Helix recognition on a glycosidase-like protein from Schistocerca

A surface that mixes hydrocarbon, charge and exposed backbone poses a double problem: a partner must cover the greasy parts while compensating polar groups for the water they lose. The myogenesis-regulating glycosidase-like protein of Schistocerca offers such a site, built from helices and loops. All structures and effects described here come from modelling, and none has been checked by experiment.

The target, possibly one domain of the full protein: MDVVDSKWGTAGGVGTLLPKLLELSIVGHPFVMPEMVGGATYALPTKEMYIRWLQATIFMPAVKFSYTPWDFDNETLEICRDLLSLRAQYAPRIVGLMQKAVEDGTPVNLPIWWISPNDDTAQTVDSEFLLGEDVLVAPVLEEGAVSRDIYLPSGYWRDEADPEHPTIRGPQWLYDYSAPLNTLPYFSRNATA

The starting design, a 63-residue minibinder: QSFYENLKKMVIESVESFIETEAMLKAESKEEFKELVKKFSKEYEEYLKILLEELEEWKKKNQ

Modelled complex:
């Protein structure tokens, strides 16, 4: 993945991260490694950018730090530790998917239409991605946003970011899903067959 | 080859990434984070060597 600046939007910033990841995966790059958290610039990113960038990347094969949470404040440190604890929890799955990618070329992170190829809505969504086929990740990518709309394709999805872990039936849009700065929306489904 | 070299780089960077994840979870300061990254890198050297050997074997199998 090319150098990505610490910016919002599609002009080489955080808004280009997911479309670029998905594009490279489709053209036969089964591992895509995002840039360092906060981009490759020497300027300190905003706290919001740092946290949202980390949220967007913890389910990817590599996350590396140029700035650390100690360059910000205690809230940032606590949020980043929670995110990295979650990453550590998923590490065996990420590694297993990397082994599969070596074996048969299946990307570690997939576009959501991969599991619903006949779903026209899933084909239009480039702001969500999968870890393997069973974890859907919907990071907040807009500056100042504390909510987003989330598309869940067909299936039964456990809302992992909600403390109650409700099961939500797709296909559907979840409108105005609350995602304050400390919340990464992500969902899991059971491999039932 | 370009594909193999990219794959090798990805394995190295992923191992380094998980080292940084563990260091970040255990460190209480930026300075301790850097120290723990060095410590864990030494502890994981043999693991990384084994992974790279397995990747080299995979390359030979698929030539």
């Amino acid at each position: 993945m090319d150098v990505v600046d610490s910016k919002w939007g599609t002009a080489g910033g955080v808004g280009t991260l997911l479309p670029k990841l998905l594009e490279l995966s489709i053209v036969g790059h089964p591992f895509v490694m995002p840039e360092m958290v906060g981009g490759a610039t020497y300027a300190l990113p905003t706290k919001e950018m740092y946290i949202r960038w980390l949220q967007a990347t913890i389910f990817m094969p590599a996350v590396k730090f140029s700035y650390t949470p100690w360059d910000f404040d205690n809230e940032t440190l606590e949020i980043c530790r929670d995110l990295l604890s979650l990453r550590a929890q998923y590490a065996p799955r990420i590694v297993g998917l990397m082994q599969k990618a070596v074996e048969d070329g299946t990307p570690v992170n997939l576009p959501i239409w991969w599991i619903s190829p006949n779903d026209d809505t899933a084909q239009t969504v480039d702001s969500e991605f999968l870890l393997g086929e069973d974890v859907l990740v919907a990071p907040v990518l807009e500056e100042g946003a504390v909510s987003r709309d989330i598309y869940l394709p067909s299936g039964y999805w456990r809302d992992e970011a909600d403390p109650e872990h409700p099961t939500i039936r797709g296909p559907q849009w979840l409108y105005d899903y609350s995602a304050p700065l400390n919340t990464l929306p992500y969902f899991s489904r059971n491999a039932t067959a | 080859q370009s594909f193999y070299e990219n794959l090798k780089k990805m394995v190295i960077e992923s191992v380094e990434s998980f080292i940084e994840t563990e260091a970040m979870l255990k460190a209480e300061s930026k300075e301790e984070f850097k120290e723990l990254v060095k410590k864990f890198s030494k502890e994981y050297e043999e693991y990384l060597k084994i992974l790279l050997e397995e990747l080299e074997e995979w390359k030979k199998k698929n030539q």

The binder has two helices joined by a loop. Each mutant carries several simultaneous swaps, all in the binder, and is compared with the template, the best design up to that point.

1. The combination S14N, F18R, M24I and E28D is predicted to be harmless. N14 preserves the hydrogen bond to the backbone of target P61, and I24 covers target F65, P69, W70 and L84 as methionine does. R18 abandons the phenyl ring's patch on target R87, A91 and I94, and binder S17 and T21 lose their hydrogen bonds to R87. These losses are evidently tolerable or offset, and the template stays.

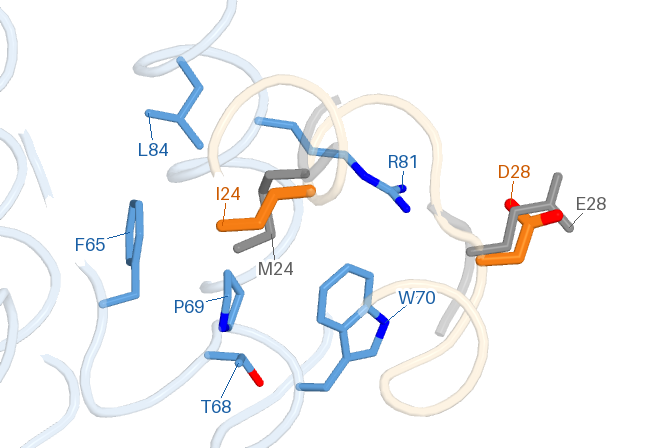
M24I and E28D near target F65, W70, R81 and L84, with old side chains gray, new ones orange and target residues blue. Here and below, any dashes link polar atoms that lie close in one sampled model; the text counts only contacts that most of the models share.

2. With L7F, E13A and F33Q, predicted affinity is much lower. F7 extends its reach to target M98, but on the second helix Q33 leaves target T68 and retains only W70. Binder E20 also loses its hydrogen bond to the backbone of target F65. The extra aromatic contact apparently cannot pay for loosening around this target loop.

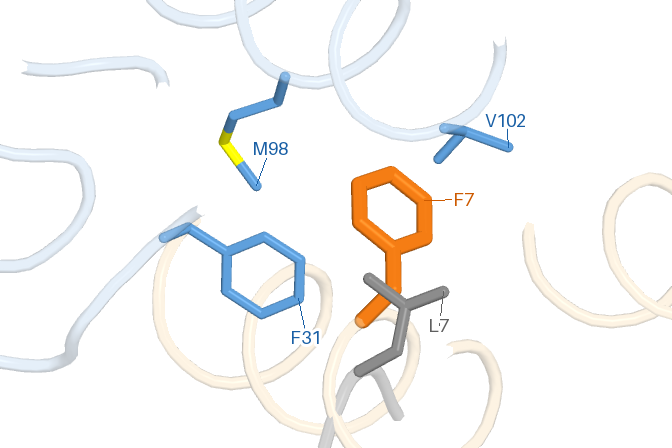
L7F beside target F31, M98 and V102.

3. Together, E13Q, E16L, L25M and S29T are predicted to diminish binding sharply. Leucine cannot reproduce the salt bridge from binder E16 to target K64, and it finds no lasting contact. Q13 settles against target M33, while M25 trades target R81 for A88. Binder E20 again loses its backbone partner, so weakened polar anchoring is a plausible cause.

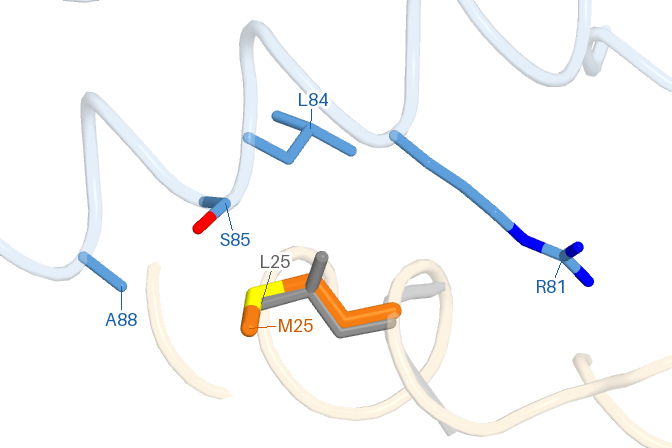
L25M among target R81, L84, S85 and A88.

4. The mutant bearing F18Y, E20D and A27G is predicted to be very harmful. Y18 fails to hold the phenylalanine's patch. D20, shorter by a methylene, touches target F65 without hydrogen bonding to its backbone. G27 keeps the main-chain bond to target R81 but has no methyl to lay against W70. Since mutant 1 tolerates losing the contacts at position 18, the other swaps are the likelier culprits.

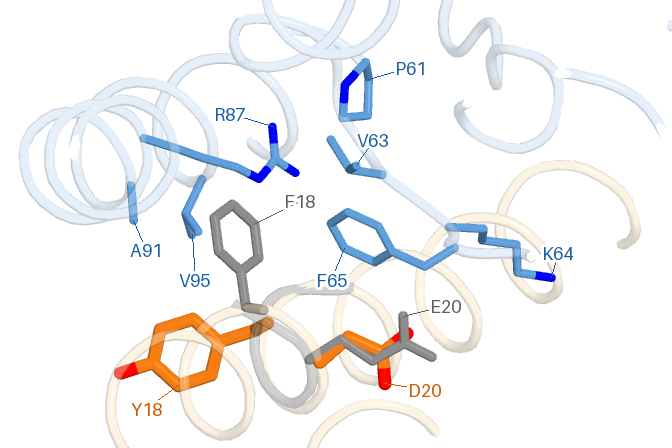
F18Y and E20D with target K64, F65, R87 and A91.

5. Predicted affinity is lower for L7Y, M10I, S17M and M24F. Y7 leaves target F31 and V102, I10 moves from target F31 and M33 to Q99 and V102, and F24 reaches target L77 and C80 while leaving F65. M17 adds nonpolar contact but lacks the serine hydroxyl, and the bond to the backbone of target V63 disappears. The added bulk seems to reseat the helix less favorably.

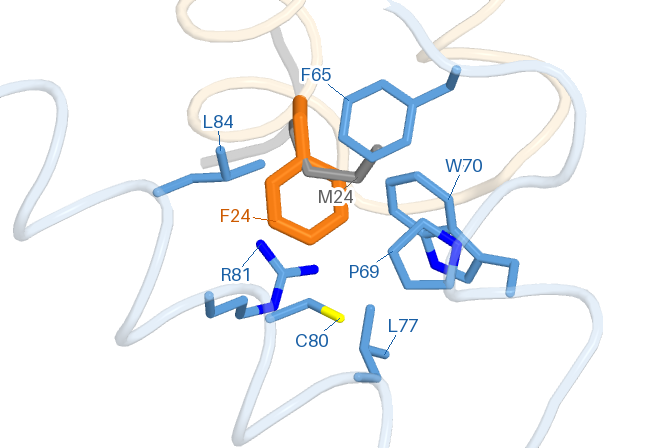
M24F among target F65, W70, L77, C80 and L84.

6. Introducing L7V, E20A, M24H and E28S is predicted to diminish binding greatly. V7 retains only target F31, A20 cannot hydrogen bond through its side chain to target F65, and the more polar H24 loses touch with that same residue. Binder E13 takes over the salt bridge to target K64 from E16. Preserving this charge pair is apparently insufficient when the hold on F65 weakens.

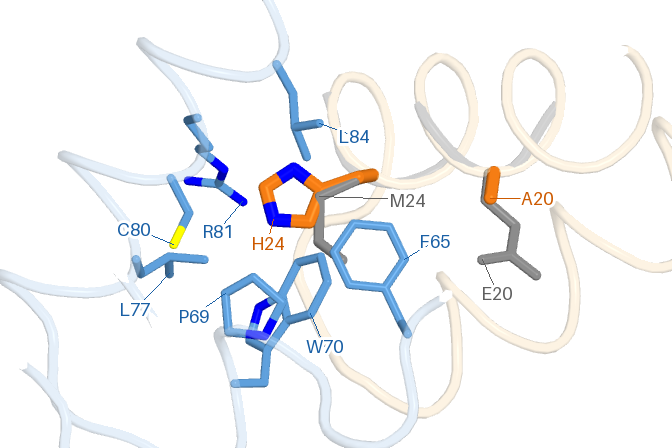
M24H and E20A near target F65, P69, W70 and L84.

7. The set L7A, E13A, M24I and W58V is predicted to be helpful. A7 still meets target F31, A13 now rests on target M33, I24 keeps the methionine's partners, and V58 still covers target V102. Binder F3 gains target F31 and V102, and binder M10 gains target P61. Smaller side chains may let this end of the binder sit closer, although no single swap can be credited. This mutant becomes the template.

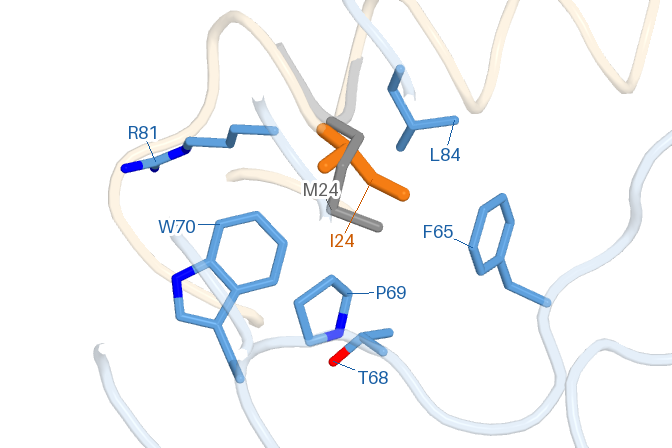
M24I against target F65, P69, W70 and L84.

8. For A13G, F18A, S29K and K30Y, predicted affinity is far lower. G13 only grazes target M33, and A18 is too short to reach the phenylalanine's patch. Y30 remains on target W70 but lacks the charge that pairs lysine with target D71. The binder shifts position, and its S17 loses the bond to target R87. Removing several supports at once probably explains the movement.

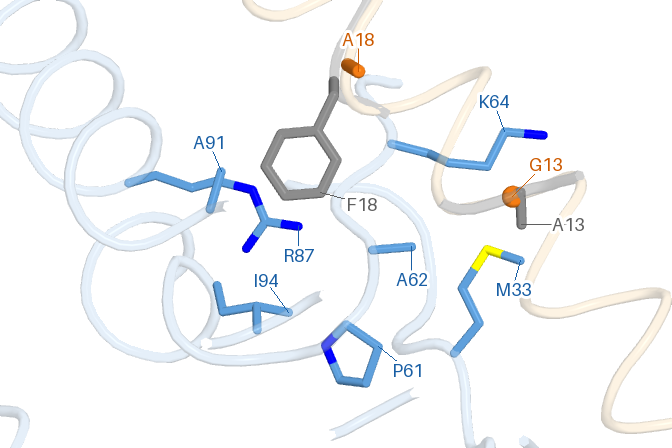
F18A and A13G with target M33, R87, A91 and I94.

9. Combining S14G, L25M, A27L and L55N is predicted to be severely harmful. No reliable bound arrangement emerges, so only the old contacts can guide interpretation. In the template, S14 bonds to the backbone of target P61, L25 lies along the target helix around L84, A27 fits against target W70, and L55 covers target V102. Glycine may destabilize the helix, leucine may crowd the loop, and asparagine may disrupt nonpolar packing.

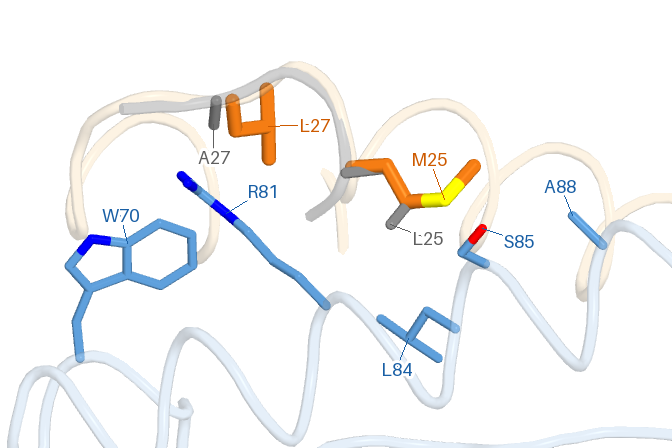
L25M and A27L with target W70, R81, L84 and S85.

10. The swaps K9Q, S14N and F33M leave predicted affinity about the same. Position 9 has no persistent target partner in either form. N14 reproduces serine's contacts with target P61 and M98, and M33 of the binder covers target T68 and W70 as phenylalanine does. Given the loss of T68 with glutamine in mutant 2, this spot seems to need nonpolar bulk but not necessarily a ring. The template is unchanged.

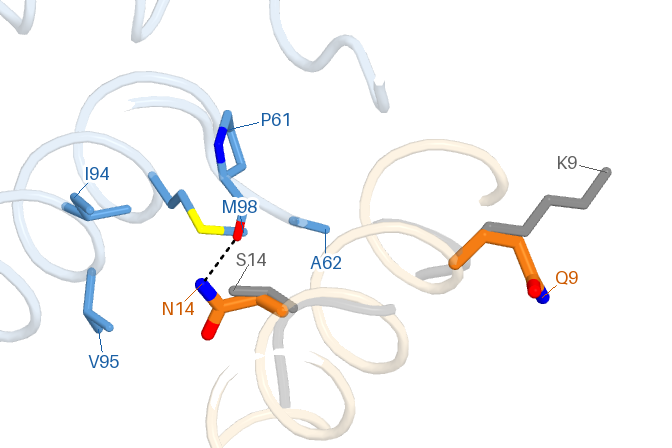
S14N and K9Q with target P61, A62 and M98.

11. A steep drop in predicted affinity accompanies M10F, S17W, F18E and K30H. F10 leaves target F31, W17 forfeits serine's hydrogen bonds to target V63 and R87, E18 makes no steady contact, and H30 loses the salt bridge to target D71. The binder moves, and its E20 releases the backbone of target F65. As with methionine, a large residue at position 17 appears ill suited to a small polar niche.

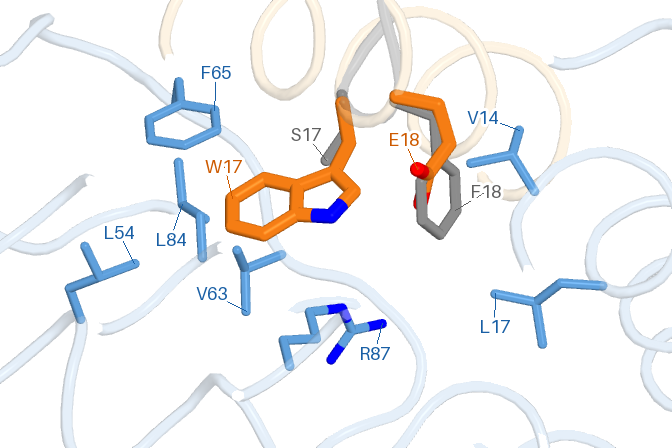
S17W and F18E near target V63, F65, L84 and R87, with the old binder laid onto the new pose.

12. E20Q, I24V and L25M together are predicted to diminish binding. Q20 stays against target F65 but loses the backbone hydrogen bond, suggesting that glutamate's charge matters as well as its length. V24 gains a main-chain bond to target R81 yet no longer reaches F65 or P69. M25 again exchanges target R81 for A88. Even these conservative swaps seem to loosen the fit.

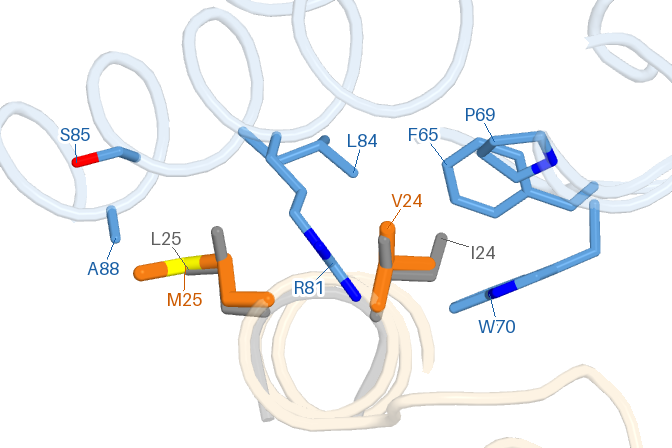
I24V and L25M among target F65, P69, W70, R81 and L84.

13. The mutant with F18E, T21V, I24M and E28D is predicted to be harmful. E18 leaves the phenylalanine's patch, whereas V21 keeps target L84, M24 adds target T68, and D28 forms a main-chain bond to target W70. Farther along the helix, binder S14 and S17 lose hydrogen bonds to target P61 and R87. These losses may outweigh the gains near the loop.

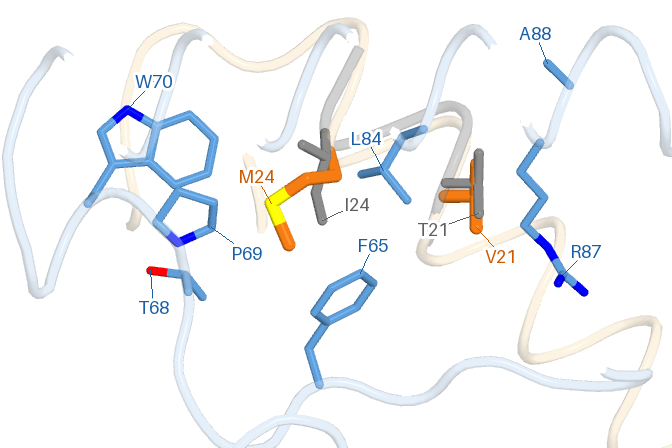
I24M and T21V near target F65, T68, W70 and L84.

14. Making S14N, I50S and L55V is predicted to boost binding. N14 and V55 keep their predecessors' partners, and position 50 remains without a steady target contact. The gains appear elsewhere: binder F3 reaches target G105, Y4 reaches V102, and M10 reaches M98. Since S14N also occurs in two neutral mutants, the second-helix swaps may be responsible, perhaps by adjusting how the helices sit together. This mutant is the new template.

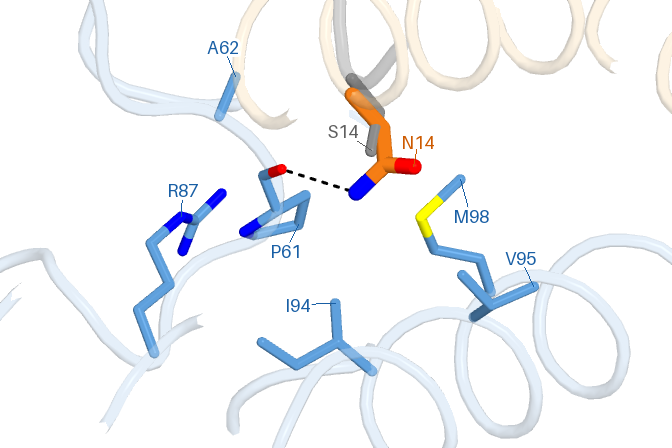
S14N beside target P61, A62 and M98.

15. With I24W, S29R and V58Y, predicted affinity is much lower. W24 adds target T68 to the isoleucine's partners, R29 only brushes target W70, and Y58 gains a hydrogen bond to target E103. However, binder F3 loses target F31 and G105, and binder Y4 loses V102. The large rings may prop the surfaces apart, undoing the close fit at the binder's N-terminus.

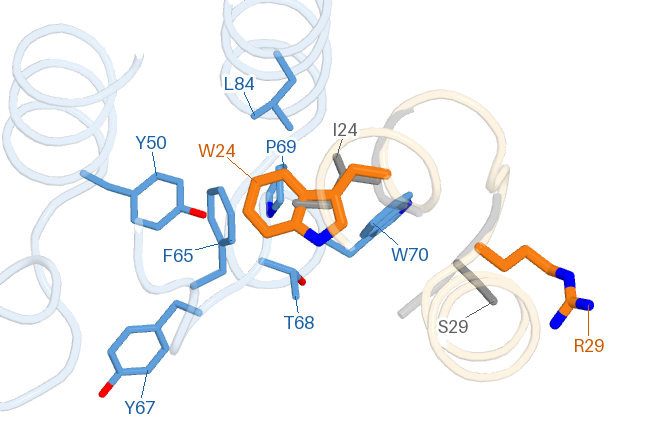
I24W and S29R near target F65, T68, P69 and W70.

16. The group A13D, F18E, E20D and A27V is predicted to be strongly harmful. The complex cannot be modelled with confidence, so the cause is uncertain. Carboxylates replace side chains that cover target M33 and the patch around A91, and burying them would be costly. Aspartate also shortens the side chain that bonds to target F65, while valine may crowd target W70.

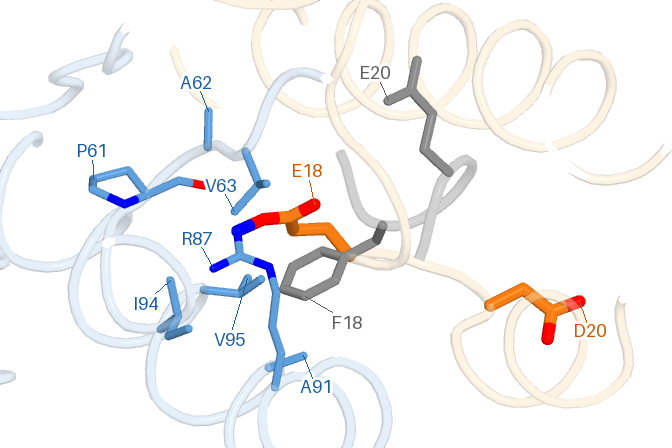
F18E and E20D with target P61, V63, R87, A91 and I94.

The best design overall is mutant 14, which carries L7A, E13A, S14N, M24I, I50S, L55V and W58V. Its interface is modelled with confidence, and its predicted affinity is far higher than that of the starting design.

The final sequence: QSFYENAKKMVIANVESFIETEAILKAESKEEFKELVKKFSKEYEEYLKSLLEEVEEVKKKNQ

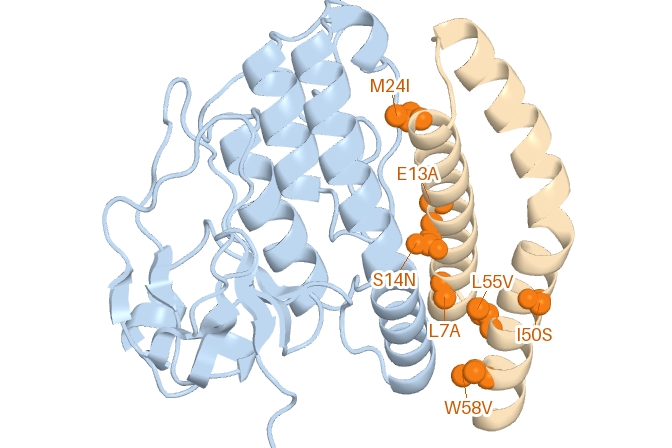
The final complex, with the target pale blue, the binder pale orange and side chains that differ from the start as orange spheres.

The predictions favor a helix that joins two nonpolar regions through well-placed hydrogen bonds. At one end, binder F3, Y4 and M10 cover the area around target F31, M98 and V102, with alanine at 7 and 13 and valine at 55 and 58 leaving room. At the other, isoleucine at 24, leucine at 25, alanine at 27 and phenylalanine or methionine at 33 fit the area around target F65, W70 and L84.

Between these regions, the favored binder offers the target's backbone asparagine or serine at 14, serine at 17 and glutamate at 20. Binder E16 and K30 complement target K64 and D71. Phenylalanine best fills the patch at position 18, although one mutant with arginine there holds level.

Because the swaps come in groups, these preferences remain inferences. The predictions weigh against large side chains at 7 and 17, aromatic rings at 24, acid at 18, and replacing E20 or A27. They also disfavor giving up either salt bridge, or adding bulk that gains a local contact at the expense of the overall fit.